Designing a nanobody against a bacterial carboxymuconolactone decarboxylase family protein

The target, a carboxymuconolactone decarboxylase family protein: MNEENLTNKERYARGIEKLKELSGGSETGGAGGEMVGWLNEIAPDVSKYAMEFVLGDVLSRPALGTKTREMLNIAVLTAIQAPIELKLHINCALAAGVTRDEVIEIISQQIVYVGFPIAINGLHAAKEVFDELDGKA

The starting nanobody, numbered sequentially along the chain: EVQLVESGGGVVQPGGSLRLSCAASGSYSDVYAMAWYRQAPGKQRELVALIADDGTTSSADSVKGRFTISRVNAKDTVYLQMNSLRPEDTALYYCYMYAEQGNRARAYWGQGTLVTVSS

Folding the sequences together gives this model.
Amino acid sequence: MNEENLTNKERYARGIEKLKELSGGSETGGAGGEMVGWLNEIAPDVSKYAMEFVLGDVLSRPALGTKTREMLNIAVLTAIQAPIELKLHINCALAAGVTRDEVIEIISQQIVYVGFPIAINGLHAAKEVFDELDGKA
Amino acid sequence: EVQLVESGGGVVQPGGSLRLSCAASGSYSDVYAMAWYRQAPGKQRELVALIADDGTTSSADSVKGRFTISRVNAKDTVYLQMNSLRPEDTALYYCYMYAEQGNRARAYWGQGTLVTVSS
């Protein structure tokens, strides 16, 4: 995890492994695998950077567990209004054992710092994820 | 120029098996990943399975437990073993490689091999 001299290919492969972990050990990678799939098609360099740096380096650091990291990701992604990434990480959080009630609470708490409109946009993104999982989309 | 050549497509009955292969050739270096995509008629192209250089794999939920991607380490050849095939697996299957050429990483695509699953 704290590898100083990894090659880019090693970081990339570790990123794929982290992606599987974020999806509850699924071979598919879940929502993250779907994003990698279309991102590879339109912007493969961006996919590579995400695999190496985001997944392989930052999210693979041992100081925080996956569940904790995903709860923090939801809070930040709500605040910066990044709905595609927010929906991705809500899926990852659920796979890591964050409950739907906890997802709602994390986003609702952001009202304190970013106000109602931004938090409500986050809640809308969460509703879309829940509907997709329940077969309502 | 870099080329990816797919083979192994064909017509098979539901429940049957096929093995696709893809061989890379040309002037490239460090391979980061190879993958299979598919595009069914009227649908967008989707990632089916991916294999990183160290052998780490990922697969789409729709093929989980039925398709297995593998690679021969001494060659830039990737395989897709497709078992328990269903009519919804009918598609044009594309090989994909993400590798360096010169000092820049690039994506390469094959022309596709057709898989038809019908009774």

Every structure and effect on binding described here is a computed estimate, presumably reasonable but never measured.

What does Y32L, in the binder's CDR1, do to the starting design? It ranks lower. Tyr32 lies against the target's Asn8, Lys9, Tyr12 and Lys48, whereas the leucine variant cannot be placed on the target with confidence. Leucine may fit this spot poorly, but there are no reliable new contacts to show why. The starting design remains the reference, the best so far.

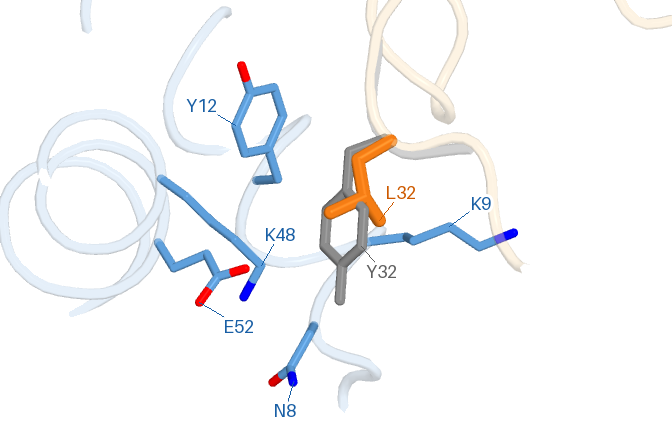
Y32L laid onto the earlier pose near the target's Asn8, Lys9, Tyr12 and Lys48, with the old side chain gray, the new one orange and target residues blue. Dashes in these pictures mark polar contacts in a single prediction; only those that persist from model to model count as bonds in the text.

How does D53N fare in CDR2? It is predicted to weaken binding. Asp53 rests against the target's Lys9 and forms a salt bridge with it, while the asparagine variant has no dependable binding geometry. Asparagine keeps the size but drops the charge, so the attraction to lysine probably matters.

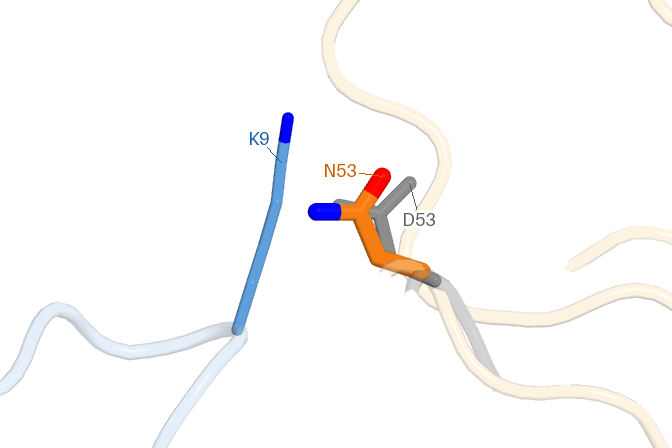
D53N beside the target's Lys9.

And the same exchange in CDR1, D30N? This variant underperforms in silico. Asp30 also touches the target's Lys9 and pairs with its charge, and again the amide leaves the placement uncertain. The starting design seems to rely on both acids around this lysine, and both stay.

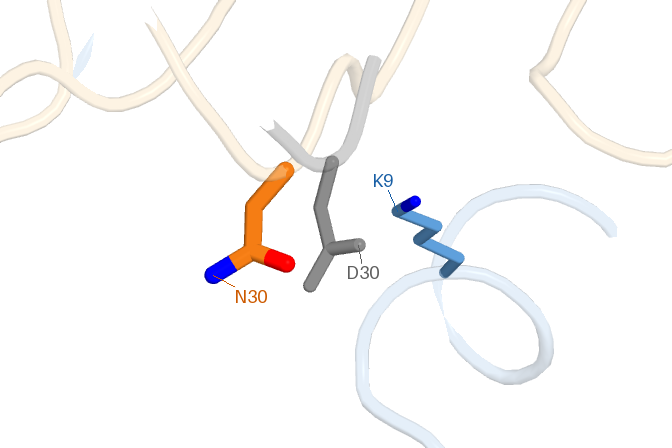
D30N beside the target's Lys9.

What happens with S58F in CDR2? It is predicted to strengthen binding greatly. Ser58 makes a hydrogen bond to the backbone of the target's Glu27. Phenylalanine gives that up and settles against Ile16, Thr28, Gly33 and Val36, while the binder's Ala52 replaces Leu50 as a contact for Ile16. Covering this largely nonpolar patch likely repays the lost bond many times over, even though the binder's Asp54 now sits near the like charge of the target's Glu17. The variant becomes the reference.

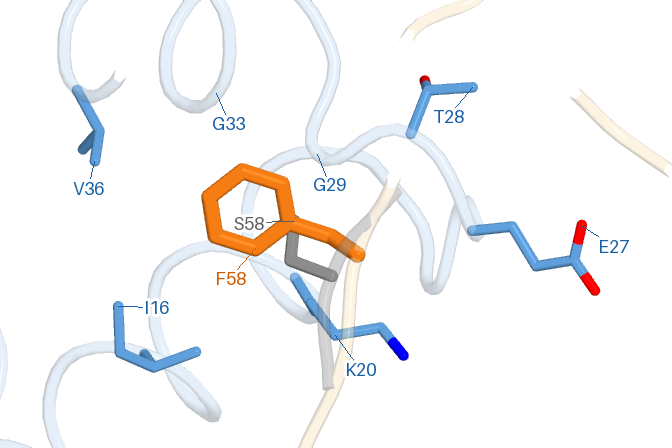
S58F among the target's Ile16, Glu27, Thr28, Gly33 and Val36.

What does a phenylalanine do in CDR3, as A107F? The change is predicted to be severely damaging. Ala107 touches the target's Pro44, and the ring extends to Asp45 and Lys48 as well. However, the binder's Tyr98 shifts toward the target's Tyr12 and Glu52, and Tyr32 loses its hold on Tyr12 and Lys48. The added bulk appears to disturb its neighbors, so alanine stays.

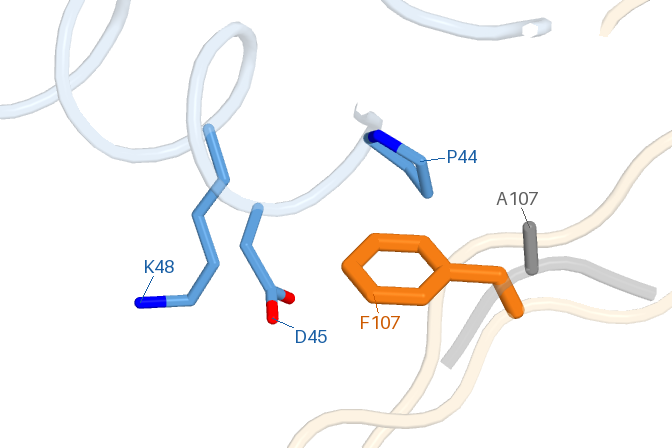
A107F next to the target's Pro44, Asp45 and Lys48.

How does F58W compare with the reference? It is predicted to be tolerated, with no clear gain. Tryptophan keeps the contact with the target's Gly33 but trades Ile16, Thr28 and Val36 for Leu19 and Lys20, and the binder's Leu50 returns to Ile16. Either ring seems able to cover the patch. Phe58 is retained.

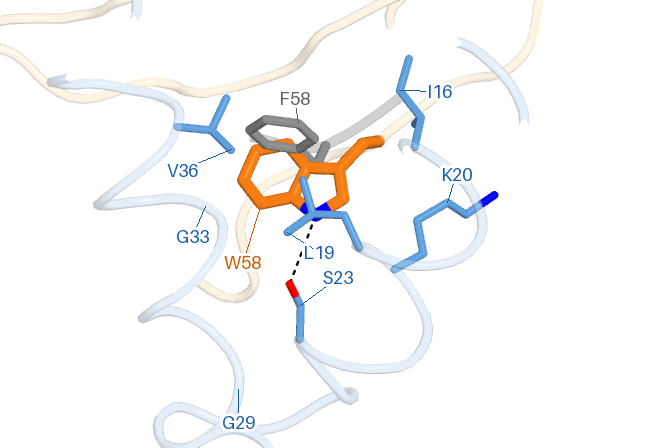
F58W among the target's Ile16, Leu19, Lys20, Gly33 and Val36.

What is the effect of Y98F in CDR3? The variant ranks about level with the reference. Tyr98 leans on the target's Pro44 and Lys48 and hydrogen-bonds to Asp45 and the Pro44 backbone. Phenylalanine loses those bonds, keeps the packing and adds a contact with Tyr12. The hydroxyl looks dispensable, but with nothing gained Tyr98 stays.

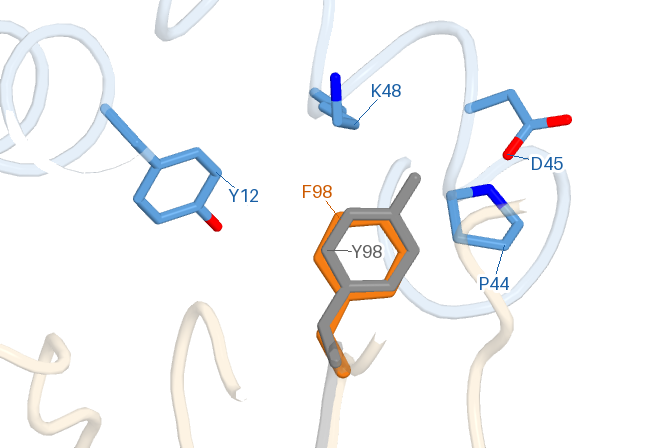
Y98F near the target's Tyr12, Pro44, Asp45 and Lys48.

Where does T57L, in CDR2, rank? It ranks lower. Threonine and leucine both hydrogen-bond to the target's Lys20 through their backbone, so the new side chain adds no contact. The neighboring Phe58 loses touch with the target's Val36, which hints at a less favorable seating of the loop. Thr57 is kept.

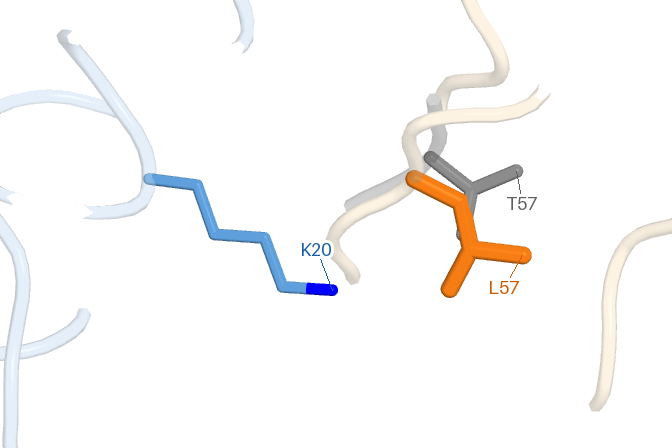
T57L beside the target's Lys20.

What follows from Y32I in CDR1? It outperforms the reference in silico by a wide margin. Isoleucine keeps tyrosine's contacts with the target's Tyr12 and Lys48 and releases Asn8 and Lys9. Elsewhere, the binder's Tyr37 gains the target's Glu41, Ala52 moves from Ile16 to Tyr12, Phe58 reaches Lys20, and Asp54 draws away from Glu17.

The whole interface may be settling more comfortably. Smaller size alone cannot explain this, since leucine ranked lower here in the starting design. Isoleucine's branching close to the backbone could matter, as could the Phe58 now present. Ile32 joins Phe58 in the reference.

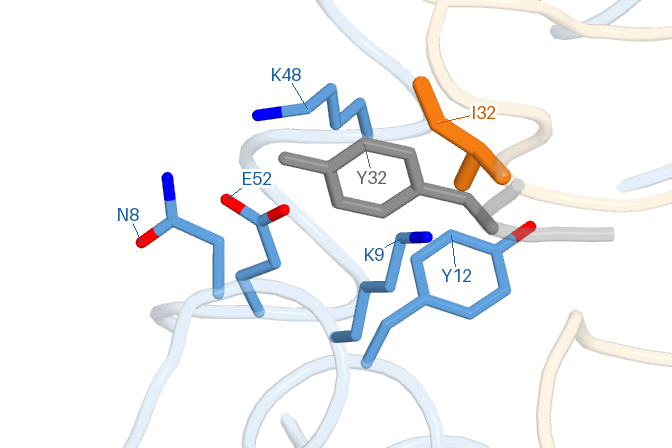
Y32I near the target's Asn8, Lys9, Tyr12 and Lys48.

How does isoleucine do in CDR2, as F58I? It is predicted to weaken binding. In the current reference, Phe58 spans the target's Ile16, Leu19, Lys20, Gly29, Gly33 and Val36. Isoleucine holds the first four and adds Thr28, but misses Gly33 and Val36. Nonpolar character without a ring's reach appears insufficient.

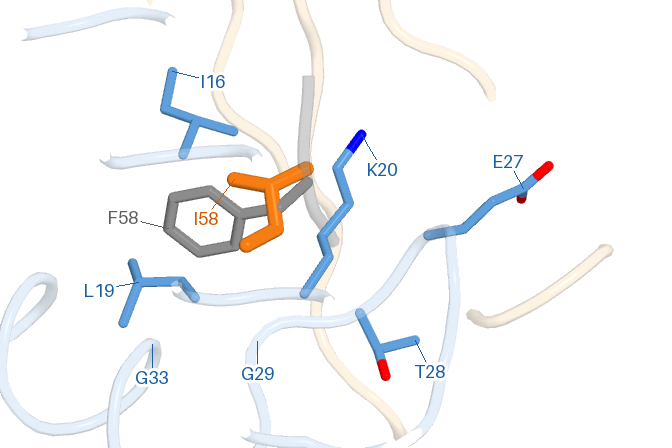
F58I among the target's Ile16, Leu19, Lys20, Thr28, Gly29 and Gly33.

What about F58S, which restores the original residue? It ranks far lower. Serine only grazes the target's Ile16, Glu27, Thr28 and Gly29, leaving most of the ring's patch uncovered. A new contact between the binder's Asp61 and the target's Thr28 evidently does not compensate. The ring thus remains important with Ile32 in place.

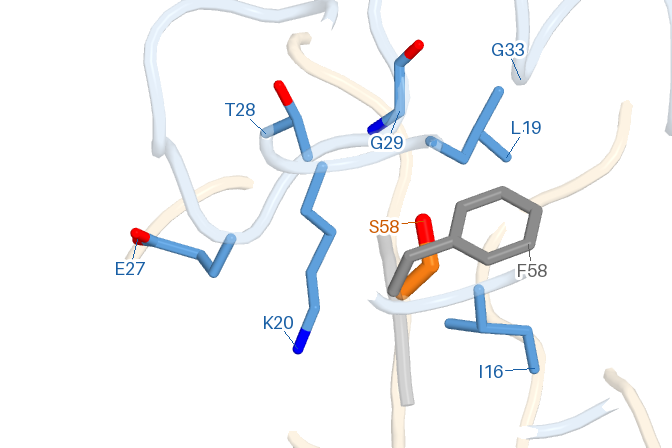
F58S near the target's Ile16, Glu27, Thr28 and Gly29.

And F58T? This change is predicted to be highly damaging. Threonine touches the target's Ile16 and Lys20 and hydrogen-bonds to the Gly29 backbone, but loses Leu19, Gly33 and Val36. A polar bond seems a poor substitute for broad nonpolar cover. Across position 58, the aromatics do best, isoleucine follows and the small polar residues trail, so Phe58 stays.

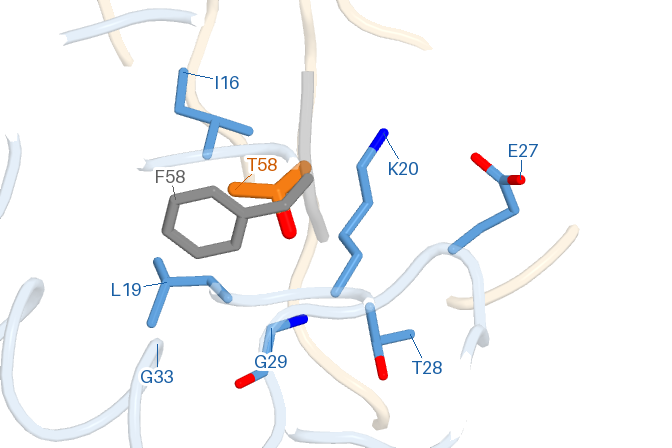
F58T near the target's Ile16, Leu19, Lys20, Gly29 and Gly33.

What comes of T56I in CDR2? The variant underperforms in silico. Both side chains lie against the target's Ile16 and Glu17, so the contacts do not explain the drop. Possibly a hydroxyl suits the edge of a charged glutamate better than extra hydrocarbon does. Thr56 is retained.

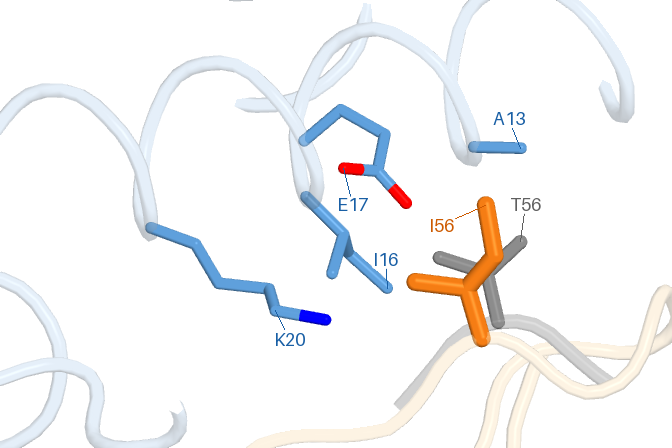
T56I beside the target's Ile16 and Glu17.

How does D54L, also in CDR2, turn out? It is predicted to be advantageous. Asp54 merely brushes the target's Ala13, whereas leucine nestles against Lys9, Glu10 and Ala13. The binder's Thr56 also gains Ala13, though Tyr98 loses its bond to the Pro44 backbone. Leucine probably benefits from covering alanine and the hydrocarbon stems of the charged residues, and from removing an acid near Glu10 and Glu17. Leu54 enters the reference.

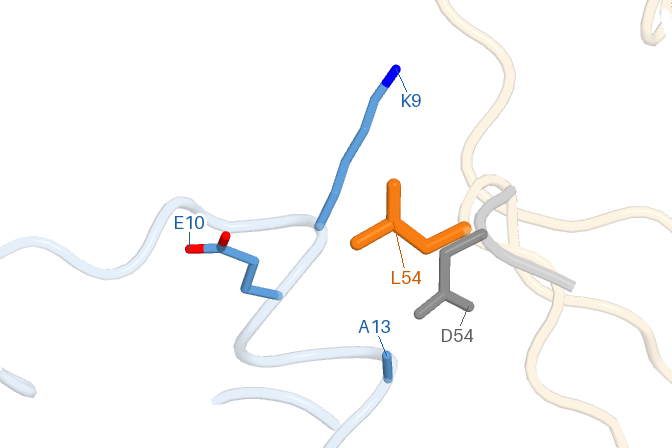
D54L against the target's Lys9, Glu10 and Ala13.

What does Y98L do in CDR3? It is predicted to be roughly neutral. Leucine keeps tyrosine's contact with the target's Pro44 but loses Lys48 and a bond to the Asp45 backbone. The binder's Tyr96 gains a bond to the Asn40 backbone and Arg104 meets Asp45, while Asp30 loses its salt bridge to Lys9 and the binder's Lys75 approaches that positive charge. These shifts may cancel, and they suggest that the Asp30 bridge is not indispensable at this stage. Tyr98 stays.

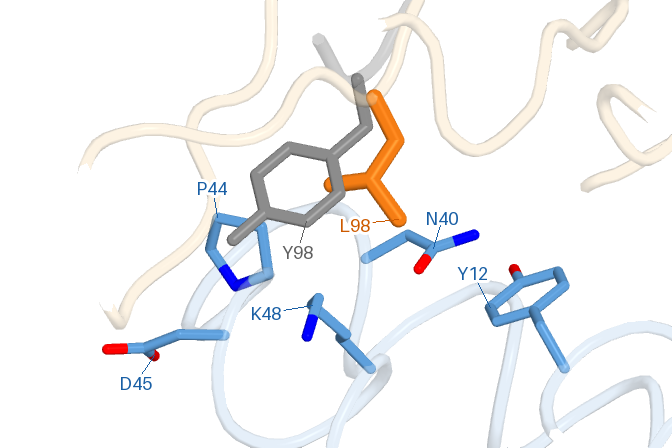
Y98L near the target's Asn40, Pro44, Asp45 and Lys48.

How does L54Y fare in CDR2? It ranks about the same as the reference. Tyrosine keeps leucine's contacts with the target's Lys9 and Glu10 but loses Ala13, while the backbone of the binder's Val31 gains a hydrogen bond to Lys9. The site seems to accept either uncharged, bulky side chain, and Leu54 is kept.

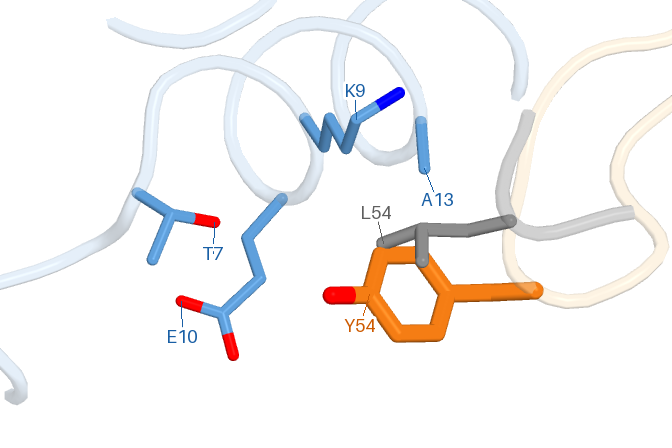
L54Y near the target's Lys9, Glu10 and Ala13.

The best design overall carries Y32I/D54L/S58F, ranks far higher than the start and has a confidently predicted interface.

Its sequence is: EVQLVESGGGVVQPGGSLRLSCAASGSYSDVIAMAWYRQAPGKQRELVALIADLGTTFSADSVKGRFTISRVNAKDTVYLQMNSLRPEDTALYYCYMYAEQGNRARAYWGQGTLVTVSS

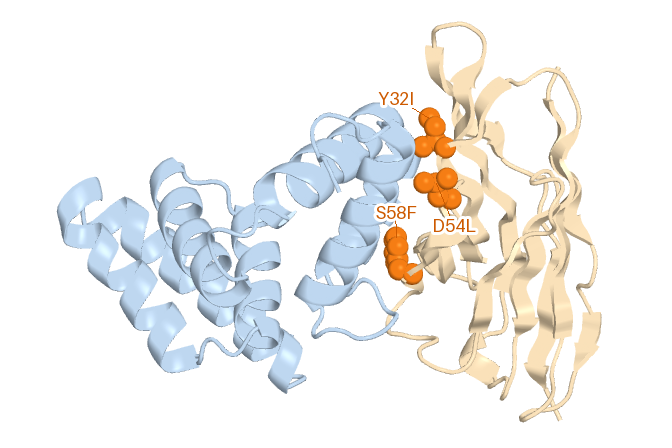
The final complex, with the target pale blue, the binder pale orange and the side chains changed by Y32I/D54L/S58F as orange spheres.

What does this target want from a binder? The predictions most clearly favor an aromatic ring at binder position 58, covering the target's patch around Ile16, Leu19, Gly33 and Val36. They favor isoleucine at 32 against Tyr12 and Lys48, a bulky uncharged residue at 54 near Lys9 and Glu10, and aspartates at 30 and 53 facing Lys9. Position 98, on Pro44, accepts tyrosine, phenylalanine or leucine. The binder's Tyr37, Arg45 and Trp109 meet the target's Glu41, and its Ser59 backbone bonds to Glu27 and Gly29, though none of these was varied.

The predictions disfavor small polar residues at 58, a large ring at 107, amides in place of the two aspartates, and larger aliphatic residues in place of Thr56 or Thr57. Leucine at 32 also fares poorly, at least in the starting design. Added bulk is favored where it covers open target surface without displacing the binder's other contacts.